How do you grip a protein surface where greasy side chains sit among charges of both signs? A binder has to cover the nonpolar parts without leaving the charged ones short of partners. That is our problem on this putative quinol monooxygenase from Pseudomonadota, and our binder is a nanobody. The structures and outcomes we follow are computed predictions, not measurements, and real binding may differ.

Here is the target: MTIVSKIAFFAARRGQEERLGQSLLALVALSRAEAGSLRYEILQDASDHGLWIAVEDWRSIEAYESHMGTEYVRGFLSMVPSLCDGEPDIRTYRKRSTTDSCPALNRQD

And here is the starting nanobody: QLQLVESGGGLVQAGGSMRLSCAASRNIEYYEVGWHRQAPGKQRELVAKIFAGYTDYADSVKGRFTISRDNTKNTVYLQMNSLKVEDTAVYYCAAESIFSGETYWGQGTQVTVSS

Folding the sequences together gives this model.
Amino acid sequence: MTIVSKIAFFAARRGQEERLGQSLLALVALSRAEAGSLRYEILQDASDHGLWIAVEDWRSIEAYESHMGTEYVRGFLSMVPSLCDGEPDIRTYRKRSTTDSCPALNRQD
Amino acid sequence: QLQLVESGGGLVQAGGSMRLSCAASRNIEYYEVGWHRQAPGKQRELVAKIFAGYTDYADSVKGRFTISRDNTKNTVYLQMNSLKVEDTAVYYCAAESIFSGETYWGQGTQVTVSS
């Protein structure tokens, strides 16, 4: 089993910053309800409110592909040309750490 | 710019099988890829399409054709079984960006089914 990690970067079109954010946030509950979802978080840049990211972990590539083919995700993707300045930048990662192996979490202060 | 190159076409007898390949010039993970065909004197029609693990087929080919994708090779395949004379056409590969809707086409490959 190989966990698939994705970080997707979204830049809002001018005037679409809140619509993009609401559209991304609407994905959270549905995405987390998928059996293959391990992590699904939406972050907004603290300084530039038009910059958003999704941080995702999936049990497998098949789980991610199932997610990308759902009607609710396809519905969001249909709005991307009107919401985003350019195409989203989606980068794929391999998760190398676990929560319990983080040195900061294992230290006693 | 995405470039698509079809291969695998040719002559085959009715009842036979053939596999078409569509090789893409770069990663196609975020493209919906489809096969279309155009017979002489007819309009181009969708045969099959695939995005991720989701597929759709024209009624005339269901059960006989299978579309598949290998993202590690940036390639989409069309396995055509139980071929009929009416399957004779030029087959085109098309890829549509799921983000922008921009569509790219290959040059086509001829499939000829003889009785």

We number each chain sequentially, without an antibody scheme. Each trial changes the running best, initially the starting design.

## Trial 1: E29Y+Y30L+E32Q

We begin in the binder's first binding loop, CDR1. Its Glu29 and Glu32 form salt bridges with target Lys6 and Arg74, respectively. Binder Tyr30 hydrogen-bonds to target Lys6 and Tyr64 and rests against Tyr64, Met68 and Ile90.

E29Y+Y30L+E32Q likely makes a far poorer binder than the running best. No reliable bound arrangement emerges. Removing both partners of target Lys6 may be costly, though we cannot separate the substitutions.

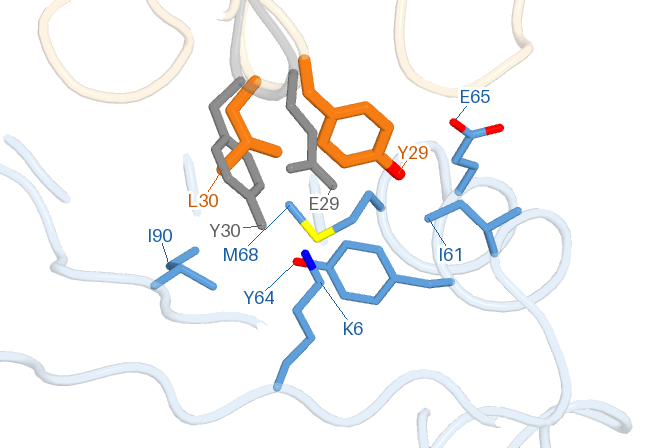
Y30L and E29Y, overlaid on the earlier pose near target Lys6 and Tyr64, with old side chains gray, new ones orange and target residues blue. The close-ups each come from a single predicted structure, whose polar contacts are dashed; only those that persist from model to model count as bonds in the text.

## Trial 2: Y30E+Y54Q+F99W

Besides Tyr30, this changes binder Tyr54, lying against target Gly69, and binder Phe99, nestled among target Leu77, Glu87, Pro88 and Ile90.

Applied to the running best, the set is predicted to strongly disfavor binding. The binder's placement becomes uncertain; a carboxylate beside nonpolar target Met68 and Ile90 is one plausible cause.

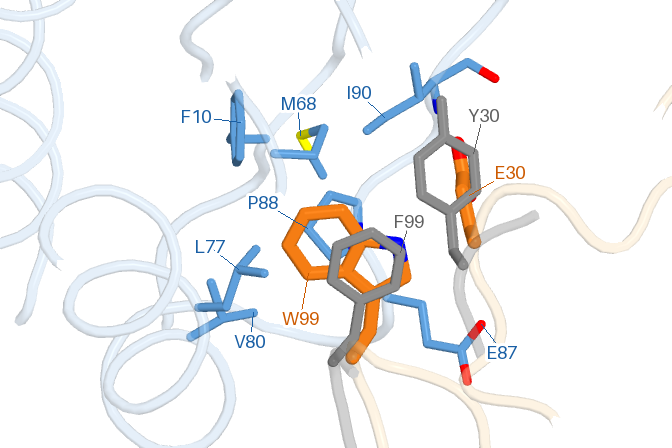
F99W and Y30E, with target Met68, Leu77, Pro88 and Ile90.

## Trial 3: Y30F+F51G+Y54W

Now binder Tyr30 loses its hydrogen-bonding hydroxyl, Phe51 loses the ring that meets target Met68, and binder Tyr54, over target Gly69, grows.

In terms of predicted binding, this is a step backward from the running best. The binder shifts. Its Phe30 meets target Met68, Leu77, Pro88 and Ile90 without the old hydrogen bonds, while its Gly51 and Trp54 only graze the surface. Binder Glu29 gains contacts, but Ala52, Phe99 and Ser100 lose some. The missing hydroxyl and ring may both have helped set the orientation.

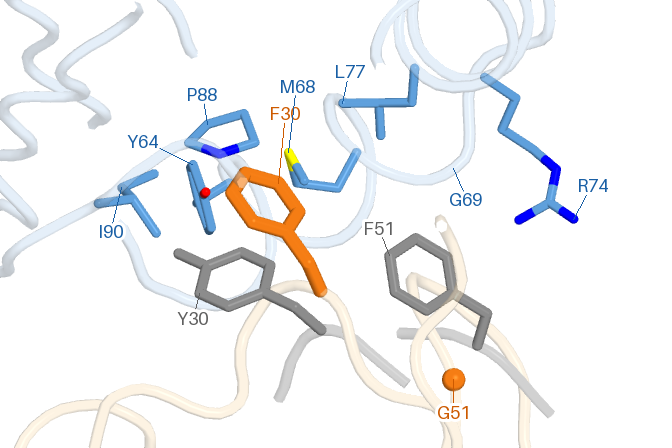
Y30F and F51G, with target Tyr64, Met68, Leu77 and Ile90.

## Trial 4: F51I+G53H+F99I

Binder Phe51 covers target Met68, binder Gly53 brushes target Glu65, and binder Phe99 occupies the patch around target Leu77.

With these substitutions, the binder likely ranks far below the running best. It cannot be placed with confidence. Perhaps branched isoleucines replace flat rings poorly, although the histidine could also contribute.

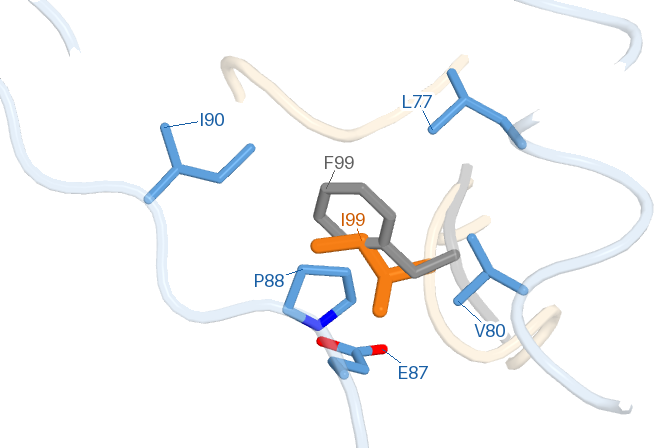
F99I, overlaid on the earlier pose near target Leu77, Pro88 and Ile90.

## Trial 5: E32W

Here we replace only binder Glu32, the salt-bridge partner of target Arg74.

E32W likely gives a better binder than the running best, and we carry it forward. Yet the salt bridge is gone, and the tryptophan merely skims that arginine. The contacts do not explain this gain.

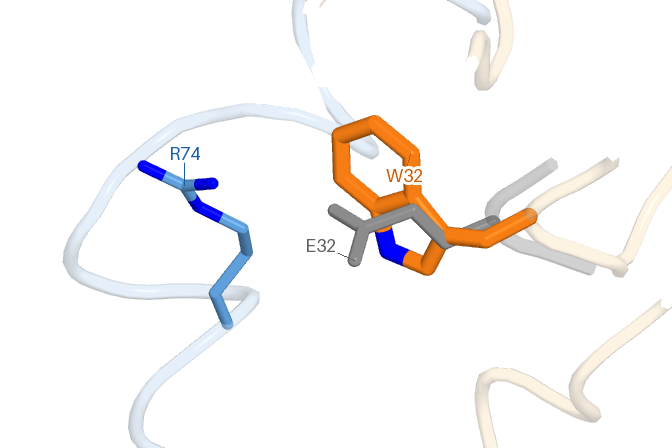
E32W beside target Arg74.

## Trial 6: Y30W+Y54H

Binder Tyr30 bonds to target Lys6 and Tyr64. Binder Tyr54 covers target Gly69 and now also hydrogen-bonds to the backbone of target Ser66.

Applied to the running best, Y30W+Y54H is expected to disfavor binding sharply. There is no dependable complex to inspect. Both replacements are aromatic, so ring size or hydroxyl placement probably matters in at least one position.

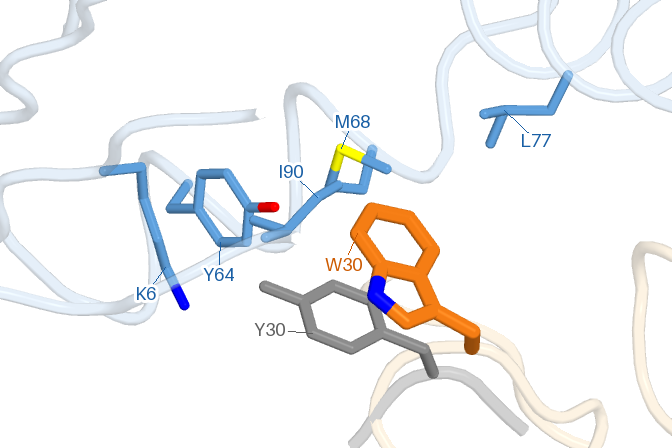
Y30W, with target Lys6, Tyr64, Met68 and Ile90.

## Trial 7: F51Y+G53K

In CDR2, binder Phe51 rests on target Met68, while binder Gly53 has no lasting contact.

For predicted binding, the pair is neither a gain nor a loss, so the running best stays. Binder Lys53 hydrogen-bonds to target Ser66, but binder Tyr54 loses its bond there, and Tyr51 hardly reaches the methionine. These changes may cancel.

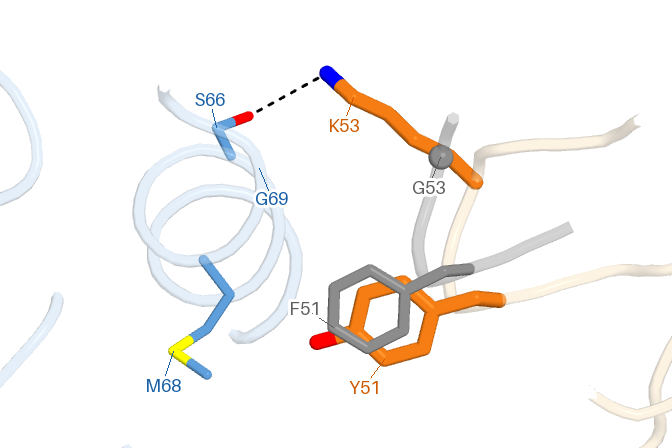
F51Y and G53K, with target Ser66, Met68 and Gly69.

## Trial 8: G53K

Now binder Gly53, which holds nothing steadily, changes alone.

With G53K, the binder likely ranks alongside the running best, and we keep glycine. The lysine leans on target Ser66 and hydrogen-bonds to it, while binder Glu102 comes near like-charged target Glu87. The new bond may scarcely repay restraining a flexible side chain.

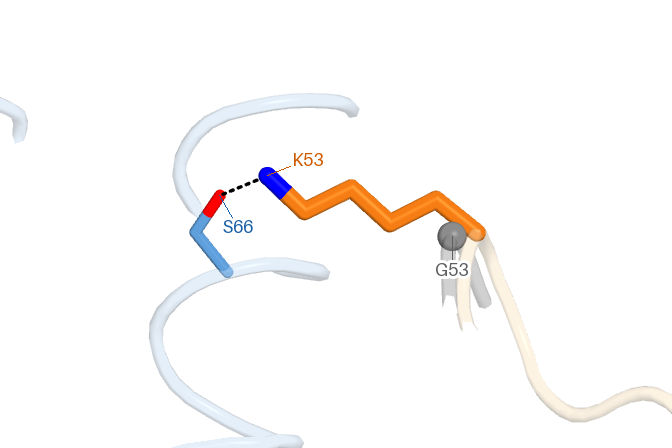
G53K beside target Ser66.

## Trial 9: A52F+G53K

The same glycine substitution comes with a change at binder Ala52, whose methyl group touches target Glu65.

A52F+G53K likely yields a better binder, and becomes the running best. Binder Phe52 reaches target Tyr64 as well as Glu65. Binder Lys53 lies along target Glu65 and bonds to Ser66, and binder Tyr54 switches its hydrogen bond to the backbone of target Glu65. Since lysine alone is neutral, we can infer that the ring helps, perhaps by burying more surface, either independently or with the lysine.

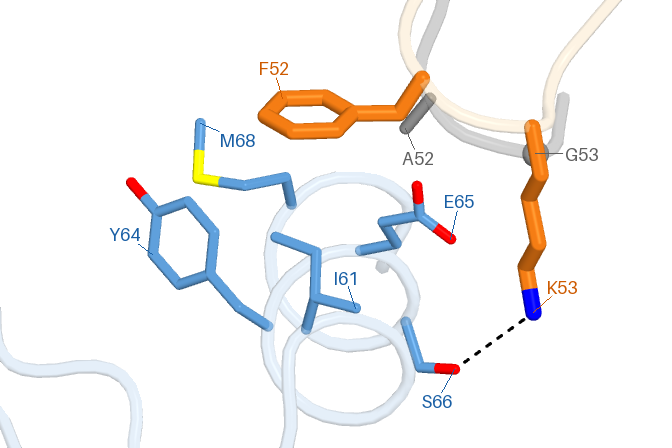
A52F and G53K, with target Tyr64, Glu65 and Ser66.

## Trial 10: F51Y

Next we add a hydroxyl to binder Phe51, which sits against target Met68.

Applied to the running best, F51Y is predicted to be binding-neutral, and is not kept. Tyrosine retains the contact and hydrogen-bonds to the methionine's backbone, possibly just recovering the cost of taking its hydroxyl out of water.

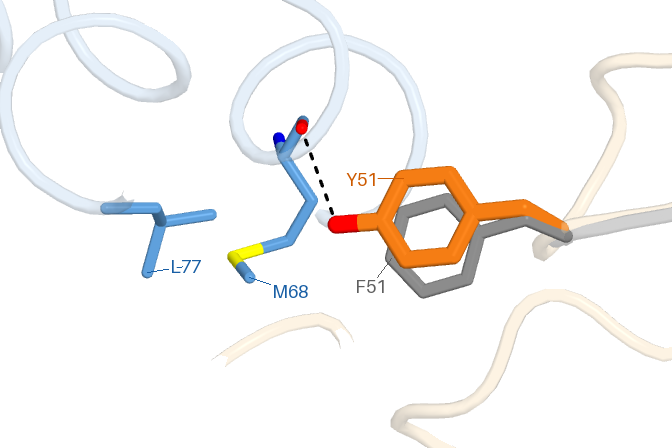
F51Y, with target Met68 and Leu77.

## Trial 11: E29A

What happens when we trim binder Glu29, which pairs with target Lys6?

In terms of modelled binding, E29A is a large step backward from the running best. No convincing placement remains. Because this substitution comes alone, it is our clearest evidence that the salt bridge probably anchors the loop.

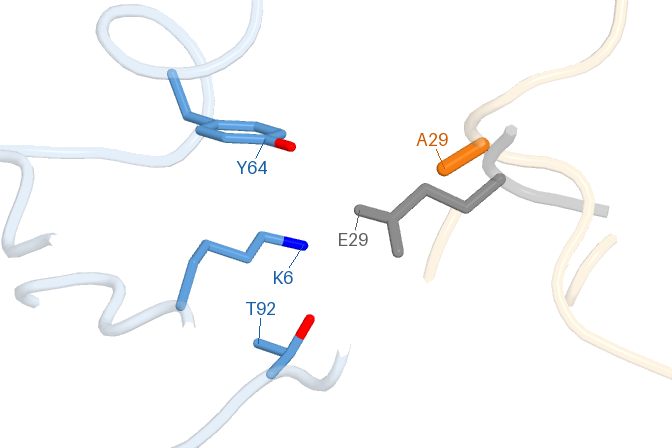
E29A, with target Lys6, Tyr64 and Thr92.

## Trial 12: W32E

Binder Trp32 now has no persistent target contact, and it reverts to glutamate.

With W32E, the binder likely ranks level with the running best, so tryptophan stays. The glutamate finds no steady partner either. Tryptophan's earlier advantage apparently depends on the surrounding sequence.

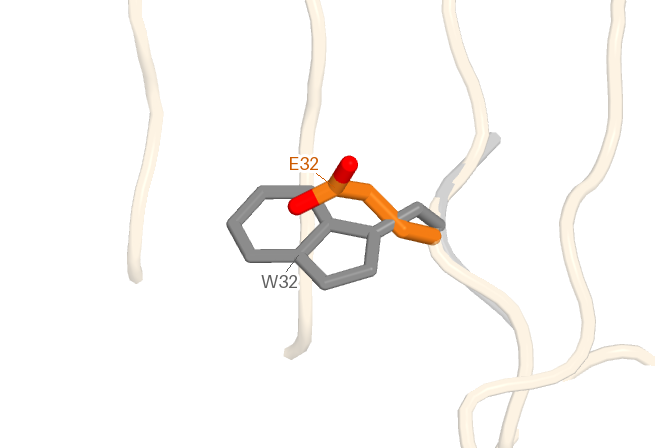
W32E, with no target residue near enough to draw.

## Trial 13: K53E

We reverse the charge of binder Lys53, which contacts target Glu65 and hydrogen-bonds to Ser66.

K53E likely makes a much poorer binder than the running best. Those contacts give way to a carboxylate close to target Glu65. Repulsion would explain why this position tolerates glycine or lysine but fares badly with an acid.

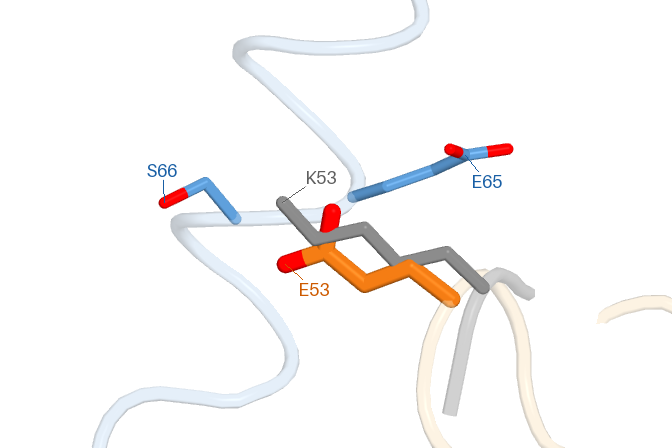
K53E, with target Glu65 and Ser66.

## Trial 14: W32E+V33I+F51Y

Binder Trp32 and Val33 make no regular contact with the target, while binder Phe51 covers target Met68.

Applied to the running best, this combination is predicted to strongly favor binding, and we keep it all. Binder Tyr51 bonds to the backbone of target Met68 and presses against Met68 and Arg74. Binder Glu32 only brushes that arginine, and Ile33 has no steady contact.

Nearby, binder Lys53 gains a salt bridge with target Glu62 and, through its backbone, a hydrogen bond to target Glu65, while binder Tyr30, Phe52 and Tyr54 give up some contact. W32E and F51Y are each neutral alone, so Ile33 may reposition the loops, or the substitutions may cooperate. No trial isolates V33I.

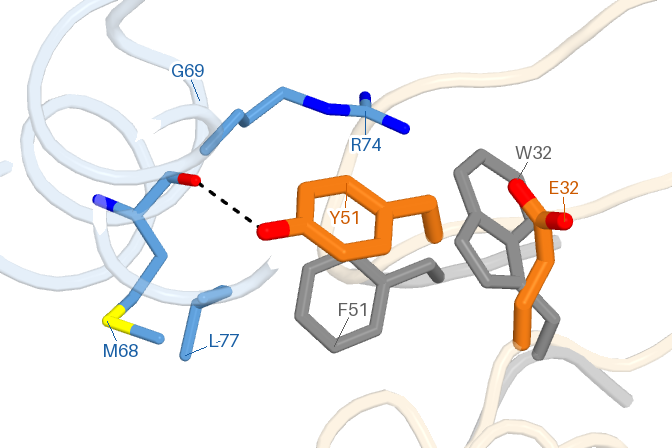
F51Y and W32E, with target Met68, Gly69 and Arg74.

## Trial 15: E29Q+Y54N+I98E

Binder Glu29 pairs with target Lys6, binder Tyr54 covers target Gly69, and binder Ile98 lightly touches target Met68 and Leu77.

For predicted binding, this is a major step backward from the running best. The bound geometry is unresolved. Losing the charge at position 29 would fit the alanine result, but the other substitutions may hurt too.

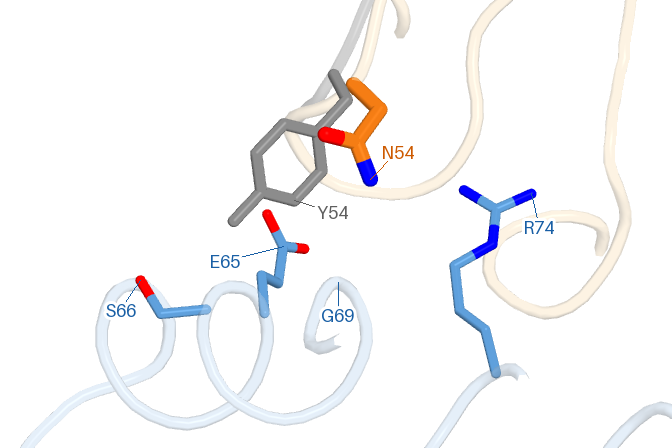
Y54N, overlaid on the earlier pose near target Glu65, Ser66 and Gly69.

## Trial 16: Y30V+I98Y+F99V

Binder Ile98, at the edge of target Met68 and Leu77, grows. Valines replace binder Tyr30, bonded to target Lys6 and Tyr64, and binder Phe99, against target Pro88 and Ile90.

With these substitutions, the binder likely ranks far below the running best. We get no trustworthy arrangement, and valines are plausibly too short to fill the space the rings leave.

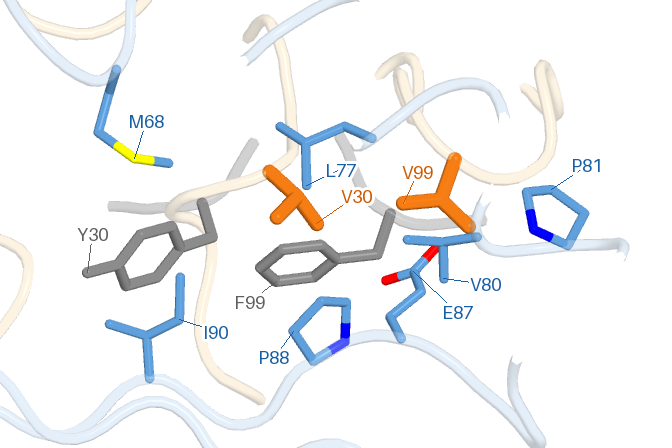
F99V and Y30V, with target Met68, Leu77, Pro88 and Ile90.

## Trial 17: Y30V+Y54N+F99Y

Binder Tyr30, by target Lys6 and Tyr64, shrinks, as does binder Tyr54 over target Gly69. Binder Phe99, on the target's Leu77 patch, gains a hydroxyl.

This set likely produces a far poorer binder than the running best. Its position is again uncertain. Losing the original tyrosines could suffice, so we cannot judge F99Y itself.

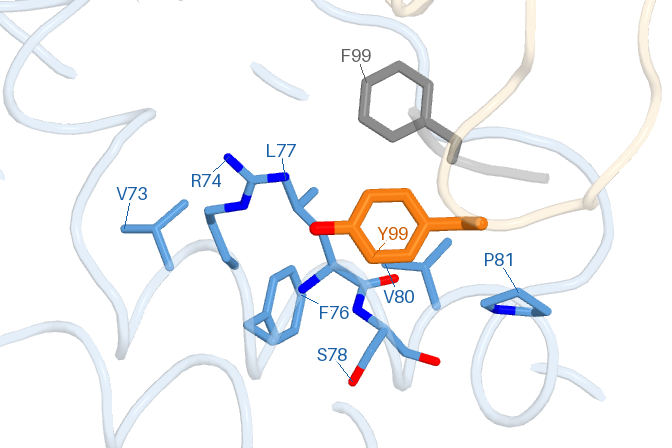
F99Y, overlaid on the earlier pose near target Leu77, Val80 and Pro81.

## What this target wants

The overall best comes from trial 14 and is predicted to bind far better than the start, with a confidently modelled interface. It carries V33I+F51Y+A52F+G53K, with position 32 back at glutamate.

Here is its sequence: QLQLVESGGGLVQAGGSMRLSCAASRNIEYYEIGWHRQAPGKQRELVAKIYFKYTDYADSVKGRFTISRDNTKNTVYLQMNSLKVEDTAVYYCAAESIFSGETYWGQGTQVTVSS

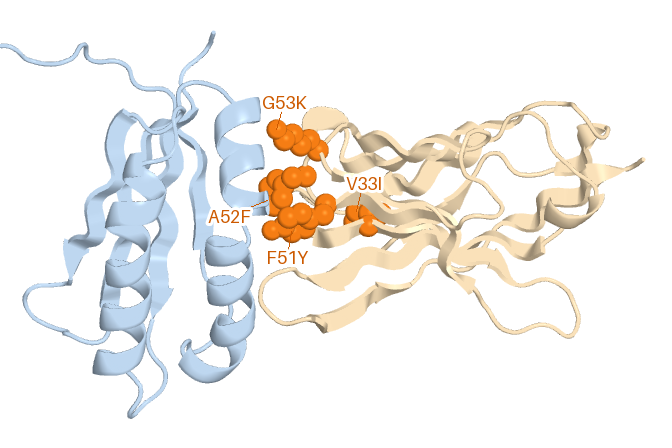
The final complex, with the target pale blue, the binder pale orange and side chains that differ from the start as orange spheres.

In CDR1, the predictions favor an acid at binder position 29 facing target Lys6, and tyrosine at 30 to bond with target Lys6 and Tyr64. In CDR3, they favor keeping binder Phe99 against target Leu77, Pro88 and Ile90, with binder Ser97 and Ser100 bonding to target Glu87.

In CDR2, they favor aromatic residues at 51, 52 and 54 along the target helix from Glu65 to Gly69, and lysine at 53 near target Glu62 and Glu65. Binder Tyr51 is part of a gain only alongside Glu32 and Ile33, so a neutral substitution can deserve another look in combination.

The predictions argue most directly against removing the binder's acid at 29 or introducing one at 53. Be wary also of replacing its Tyr30, Tyr54 or Phe99: every trial that does so lowers predicted binding, although none changes one of them alone.